An asparagine on a helix of Invasion protein B, from Rhodobacterales, sits where both helices of a 64-residue minibinder meet this target. All structures and binding outcomes here are computed, not measured.

Target sequence, possibly a single domain: MTRRILNFALCMAVALSVPVTAEAWRAWNRHEVLPVSQGVWEVVNEVGSGAQDYWCAIGDFAIRQLRTQATQRIYIWRGVGPAVNRPGNKSVHFSLTPPPGVDTKPTVSLNVKHVGDNRNAMLARNHCTDRLGDRFFPFN

Starting binder: DYFDYVFRRLRMDFRYLRALIRNASDDSSREQLKKDLKILFEQFRRLLRKFRRYLREFFRRFFQ

Computed backbone of the complex, before any changes:
Amino acid sequence: MTRRILNFALCMAVALSVPVTAEAWRAWNRHEVLPVSQGVWEVVNEVGSGAQDYWCAIGDFAIRQLRTQATQRIYIWRGVGPAVNRPGNKSVHFSLTPPPGVDTKPTVSLNVKHVGDNRNAMLARNHCTDRLGDRFFPFN
Amino acid sequence: DYFDYVFRRLRMDFRYLRALIRNASDDSSREQLKKDLKILFEQFRRLLRKFRRYLREFFRRFFQ
């Protein structure tokens, strides 16, 4: 094989071997949702993120991207901690199946501190309206 | 627009409420249902407060 053909083939092989970074999914509230492991996703923080923003983003993701039913339970897999896909950011991890070995009795508490706490996808997404001032409210 | 958003949201909440009631009839998770309804009611109150604010601003600007 001539040197030109070998160099071209090597460049093509290197380009094809570049790892494909998982694209973040953007929720209504602009929070990123990215996979952490099989069946577990992280919601990456924004400046000023609160518990309702994490629930909003994962509920929106479940309904719009994963096409779950409104009654799909979403569980806290891990509370606030370092983001896996965004070094320097924080994230909350969620799953659609119960985390093993933890109490999954749901609470009405909004916080995202209790591994195993859960609510269904529609209720989670409805928390998006808690901060839907400017996007849908025309008088701001 | 905001009217379309509010009515679409109310329609989805009604369908969700029907699903909650149906699932509770098939399941002994009555405590879970109570908690889900409490959350939904709070979300509904917040939506109504925003809708009332919208109506006040709409009529204020319409009659200026």

That asparagine, N126, starts out hydrogen-bonded to the binder's R9 and D13 on helix 1 and Q43 on helix 2. Below, residues numbered 70 or higher are the target's, and the rest are the binder's. Each step modifies the best design so far, and its mutations carry forward only where stated.

## Step 1

Problem: With Y16Q, N23D and Q43R, would predicted binding get stronger?

Solution: No, it would weaken. Originally, Y16 lies against A70, T71, M122 and L123 and hydrogen-bonds to N120, N23 grazes T71, and Q43 bonds to N126 and the L123 backbone. The variant cannot be placed reliably, leaving the cause open.

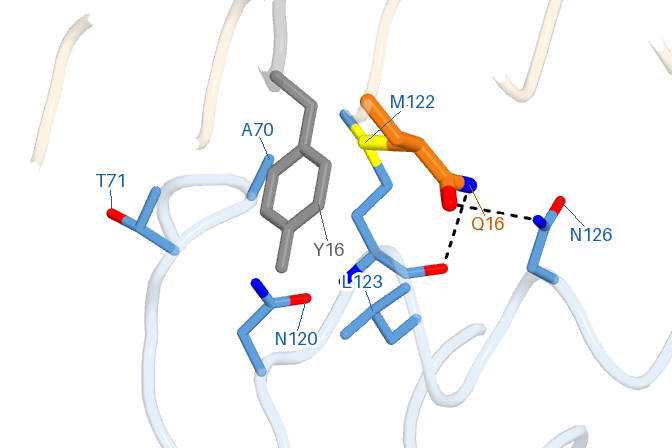
Y16Q near T71, N120 and M122, with the old side chain gray, the new one orange and target residues blue. Dashes in these pictures mark polar contacts in a single prediction; the text follows the consensus of the predictions, so the two can differ.

## Step 2

Problem: What is the predicted effect of M12Q, Y16N and Q43R on binding?

Solution: Negative. M12 and Y16 both rest on M122, which polar amides may cover poorly, but the new arrangement is uncertain and no mutation is isolated.

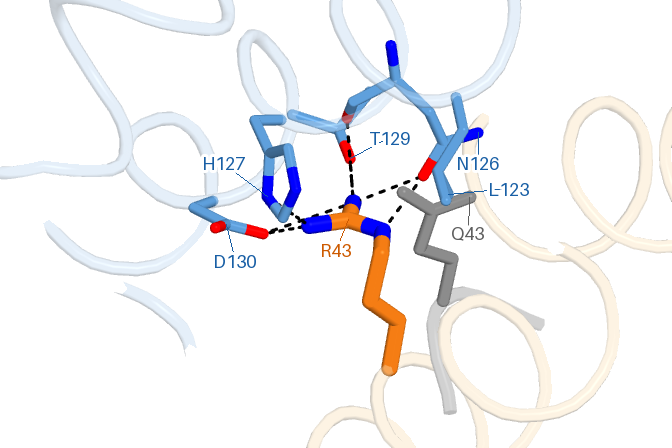
Q43R beside L123, N126 and D130.

## Step 3

Problem: Could you say whether D36N, Q43V and R53L are expected to hurt the interaction?

Solution: Yes, they likely hurt it badly. Neutral asparagine cannot keep D36's salt bridge to R73, and valine cannot supply Q43's hydrogen bonds. R53 originally touches F137. Without a dependable pose, these are only possible causes.

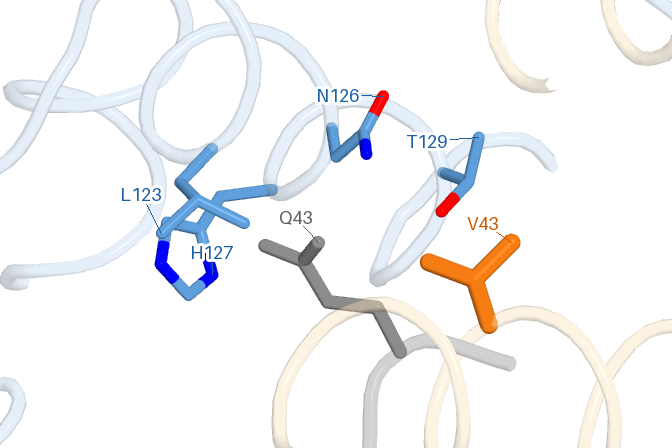
Q43V laid onto the earlier pose, near L123 and N126.

## Step 4

Problem: Is the Y2V, R9Q, N23A variant predicted to bind worse than the best design so far?

Solution: Yes, it is worse. Shorter side chains may sacrifice Y2's packing on F136, F137 and P138 and R9's hydrogen bonds to N126 and T129, though the variant's placement is unresolved.

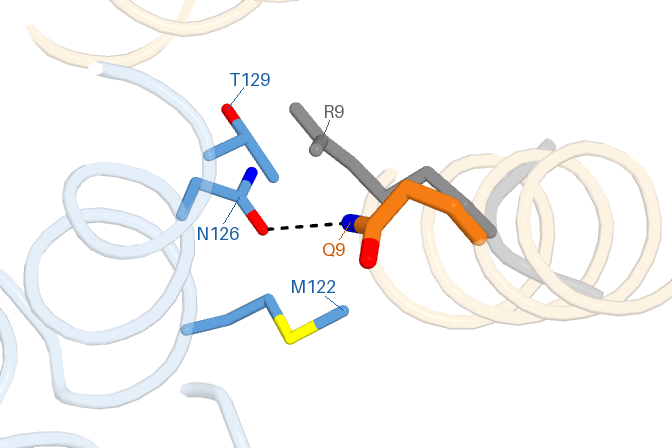
R9Q beside M122, N126 and T129.

## Step 5

Problem: What is the computed binding outcome of Q43R alone?

Solution: A reduction. No trustworthy pose emerges, but glutamine's compact amide plausibly fits between N126 and the L123 backbone better than a long, charged arginine.

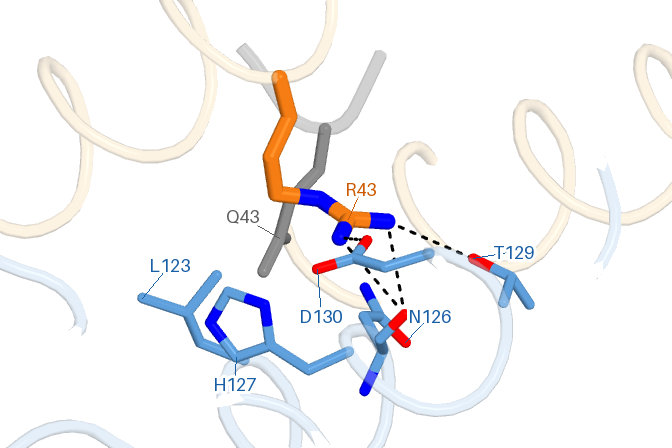
Q43R near L123, N126 and H127.

## Step 6

Problem: Do Y16N, Q32F and Q43R hurt or help predicted binding?

Solution: They hurt. Phenylalanine cannot make Q32's hydrogen bond to R73, and Y16's ring is gone. The new contacts are uncertain, and Q43R could explain the loss by itself.

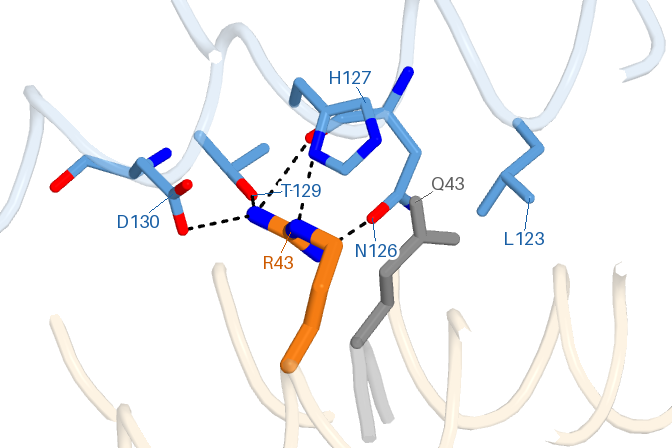
Q43R with N126, T129 and D130.

## Step 7

Problem: If the binder carried K35T and Y54E, would modelled binding get stronger?

Solution: Yes, and both carry forward. On helix 2, T35 keeps K35's packing on P106 and V108 and adds T107, while losing a bond to the P106 backbone. E54 gives up Y54's packing on F137, P138 and F139. Removing a positive charge near K105 may help, but neither mutation is tested alone.

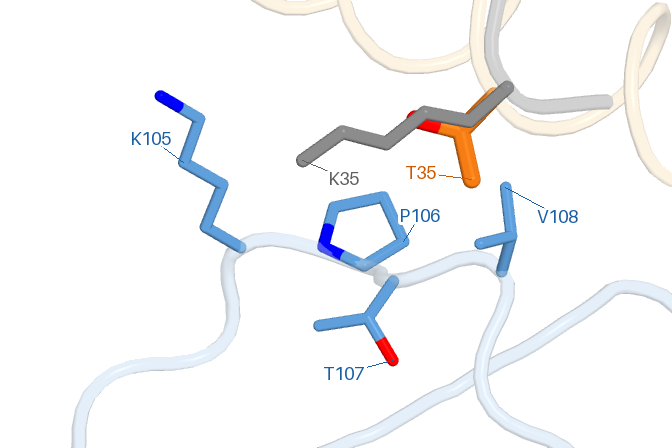
K35T beside K105, P106, T107 and V108.

## Step 8

Problem: How do D13H and Q43R affect computed binding?

Solution: Negatively. H13 loses D13's hydrogen bond to N126. R43 gains a salt bridge with D130 but releases the L123 backbone, suggesting that extra polar contacts need not repay those lost.

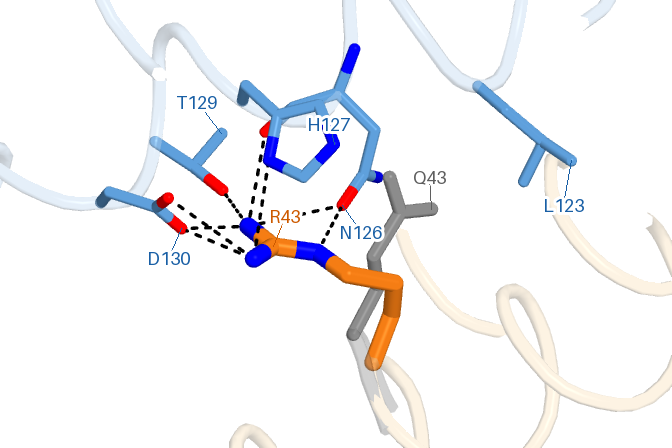
Q43R among L123, N126 and D130.

## Step 9

Problem: Are Y16P and Q43Y expected to hurt the interaction?

Solution: Yes, severely. P16 retains only A70 and M122, Y43 trades glutamine's hydrogen bonds for one to T129, and the binder shifts. Proline may also distort helix 1, since it lacks a backbone hydrogen-bond donor.

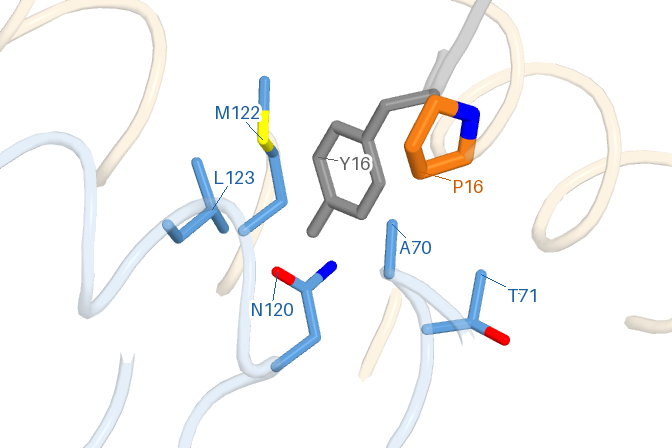
Y16P near A70, T71 and M122.

## Step 10

Problem: Is the Q32Y variant predicted to bind worse than the best design so far?

Solution: No, it is about equivalent. Both side chains lie against R73 and P106, so the ring apparently adds little. Q32 stays.

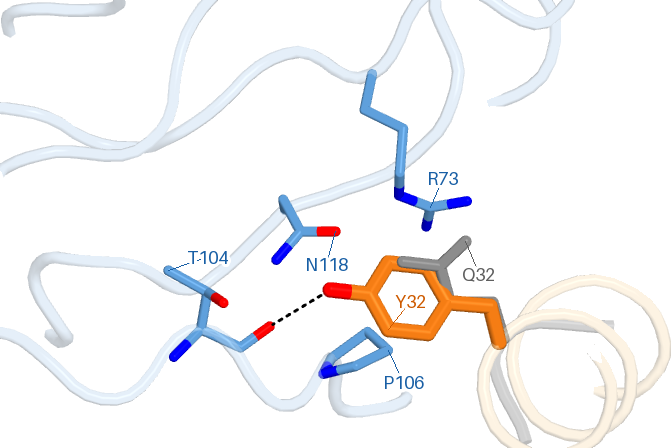
Q32Y beside R73 and P106.

## Step 11

Problem: What is the modelled binding outcome of I39R?

Solution: A large reduction. I39, on helix 2, nestles against V108, R119 and L123. The variant has no reliable pose, but a positive charge probably suits neither the hydrophobic residues nor the neighbouring arginine.

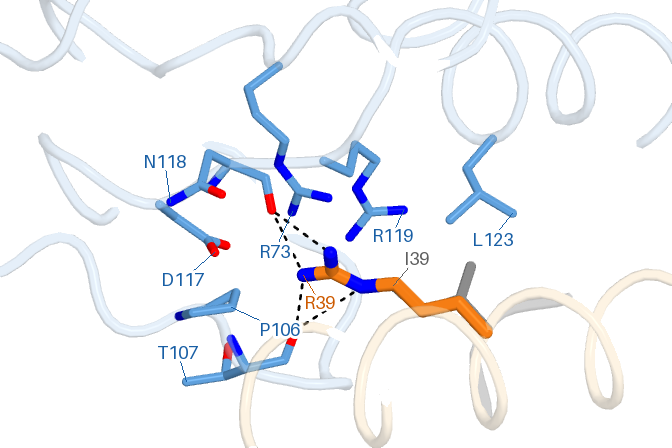
I39R near R73, R119 and L123.

## Step 12

Problem: Do Y16S, E31W and D36T hurt or help predicted binding?

Solution: They hurt greatly. They remove Y16's ring and the acids that form salt bridges, E31 with K105 and D36 with R73. Any of these could matter, and the resulting geometry is unclear.

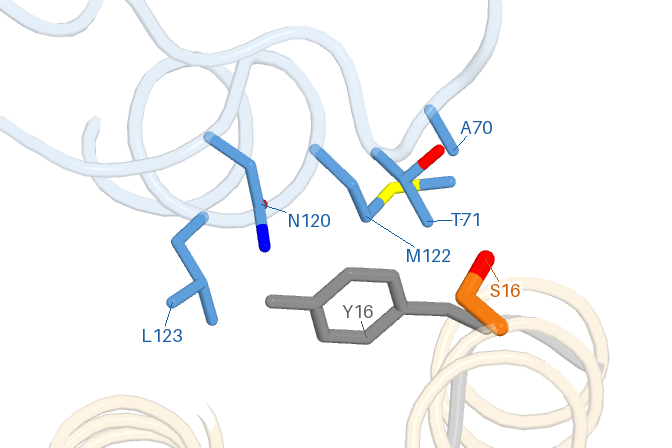
Y16S laid onto the earlier pose, near T71 and M122.

## Step 13

Problem: If the binder carried D13N, would computed binding get stronger?

Solution: Yes, and it carries forward. N13 keeps the hydrogen bond to N126 and adds packing on M122, which may prefer a neutral neighbour. Elsewhere, F3 reaches L132, V6 reaches T129 and L17 reaches M122, while Y2 and Y5 lose contacts.

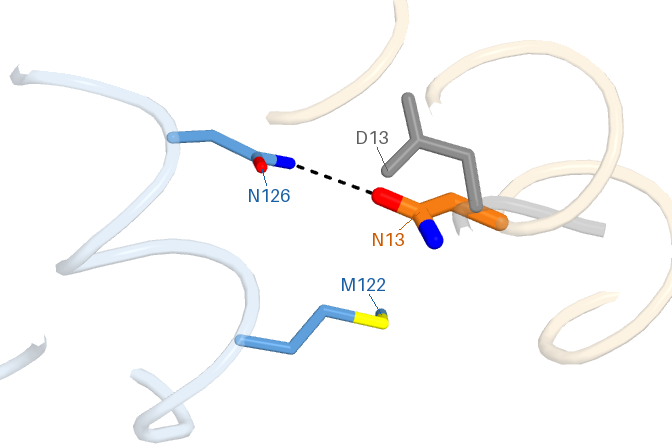
D13N beside M122 and N126.

## Step 14

Problem: What, briefly, is the predicted effect of Y16W, D36L and K50S on binding?

Solution: Strongly negative. Leucine cannot form a salt bridge with R73, serine may fall short of K50's partners D130 and L132, and tryptophan may crowd T71 and M122. No credible pose distinguishes these explanations.

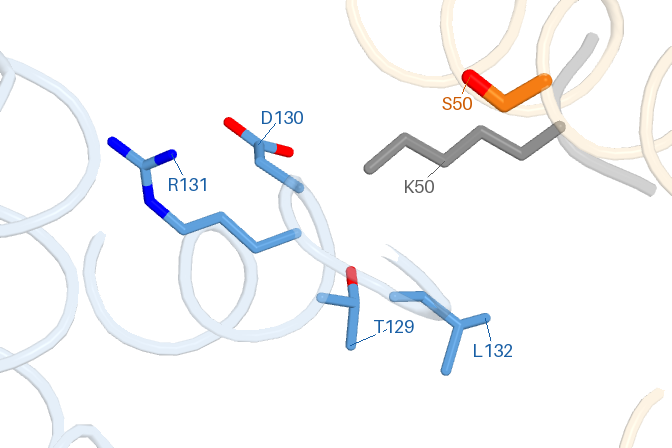
K50S laid onto the earlier pose, near D130 and L132.

## Step 15

Problem: Could you say whether R9V is expected to hurt the interaction?

Solution: Yes, it likely does. R9 by now only brushes N126 and T129, whereas V9 sits against T129. However, the recently gained F3, V6 and L17 contacts disappear, which may outweigh new packing by Y5 and Y16.

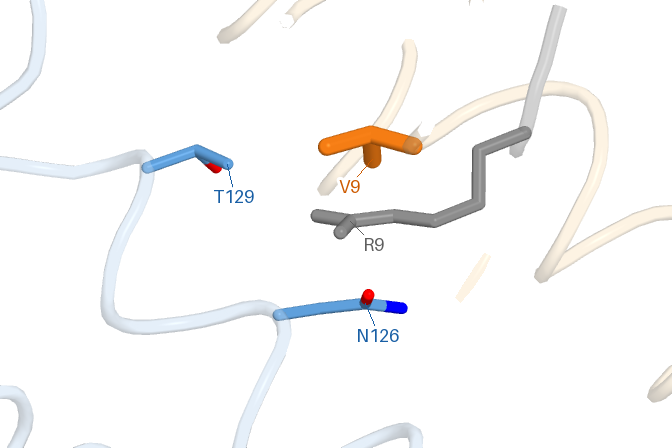
R9V beside N126 and T129.

## Step 16

Problem: Is Q43R, in this background, predicted to bind worse than the best design so far?

Solution: Yes, far worse. Arginine again pairs with D130, but loses hydrogen bonds to the L123 backbone and the N126 and H127 side chains. F3 and K50 also leave L132. Glutamine's fit appears more valuable than the salt bridge.

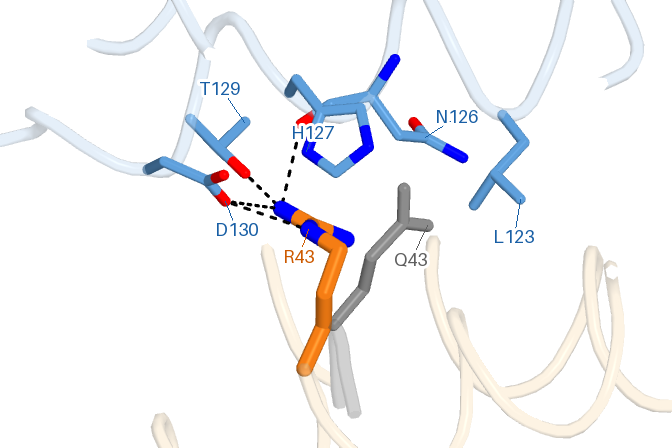
Q43R with L123, N126, H127 and D130.

## Step 17

Problem: What is the computed binding outcome of L20V and T35W?

Solution: A large reduction. Position 20 skims T71 either way. W35 keeps P106 and exchanges T107 for K105 and V108, while Q32 leaves P106 and F3 and K50 leave L132. The bulky ring may unseat the binder, though its effect is not isolated.

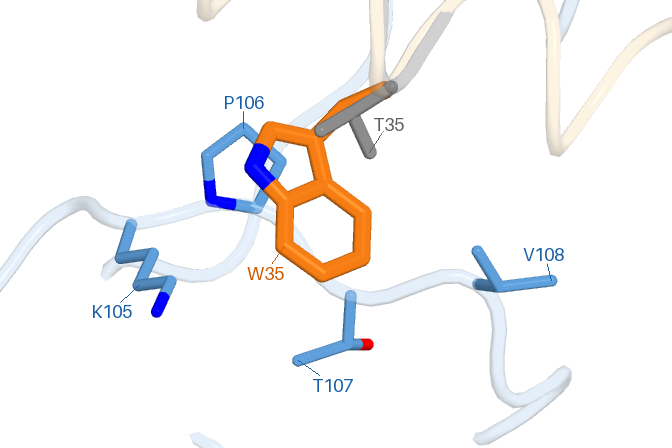
T35W near K105, P106 and V108.

## Step 18

Problem: Do Y2H, R9K and E54I hurt or help predicted binding?

Solution: They help, and all are kept. H2 preserves the contact with L132, K9 hydrogen-bonds to N126, and I54 settles against G133 and F137, where E54 only grazes G133. The added bond and hydrophobic packing are plausible contributors, but the credit cannot be divided.

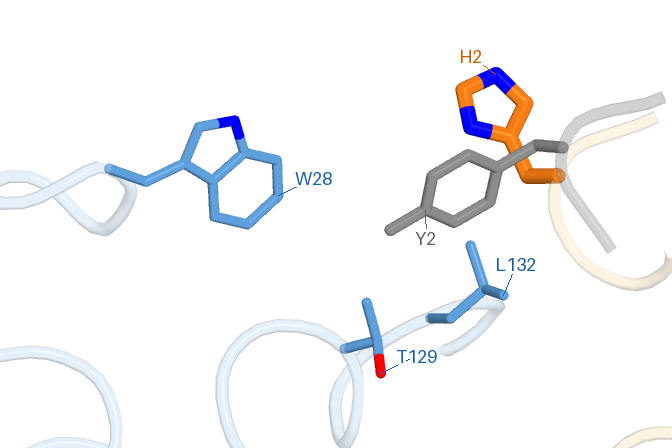
Y2H near T129 and L132.

## What the target wants

The best design overall carries Y2H, R9K, D13N, K35T and Y54I. It is predicted to bind far better than the start, with a confidently modelled interface.

Final binder: DHFDYVFRKLRMNFRYLRALIRNASDDSSREQLKTDLKILFEQFRRLLRKFRRILREFFRRFFQ

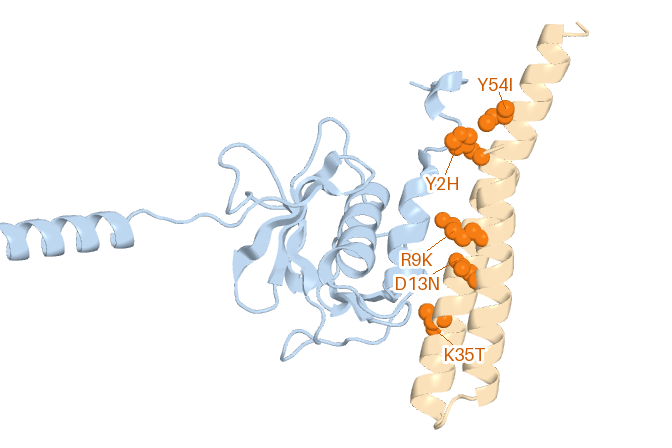
The final complex, with the target pale blue, the binder pale orange and side chains that differ from the start as orange spheres.

The predictions favor neutral amides around the target's N126: asparagine at binder position 13 and glutamine at 43. They also favor hydrophobic isoleucine over arginine at 39, against V108 and L123. Single mutations support each of these choices.

With less certainty, since the evidence comes mostly from combined mutations, they favor tyrosine at 16 against M122, an acid at 36 facing R73, a small neutral residue at 35, lysines at 9 and 50, and a hydrophobic residue at 54 beside F137. Position 32 accepts glutamine or tyrosine.

The predictions argue against arginine at 39 or 43, valine at 9 and, more tentatively, proline at 16 or tryptophan at 35.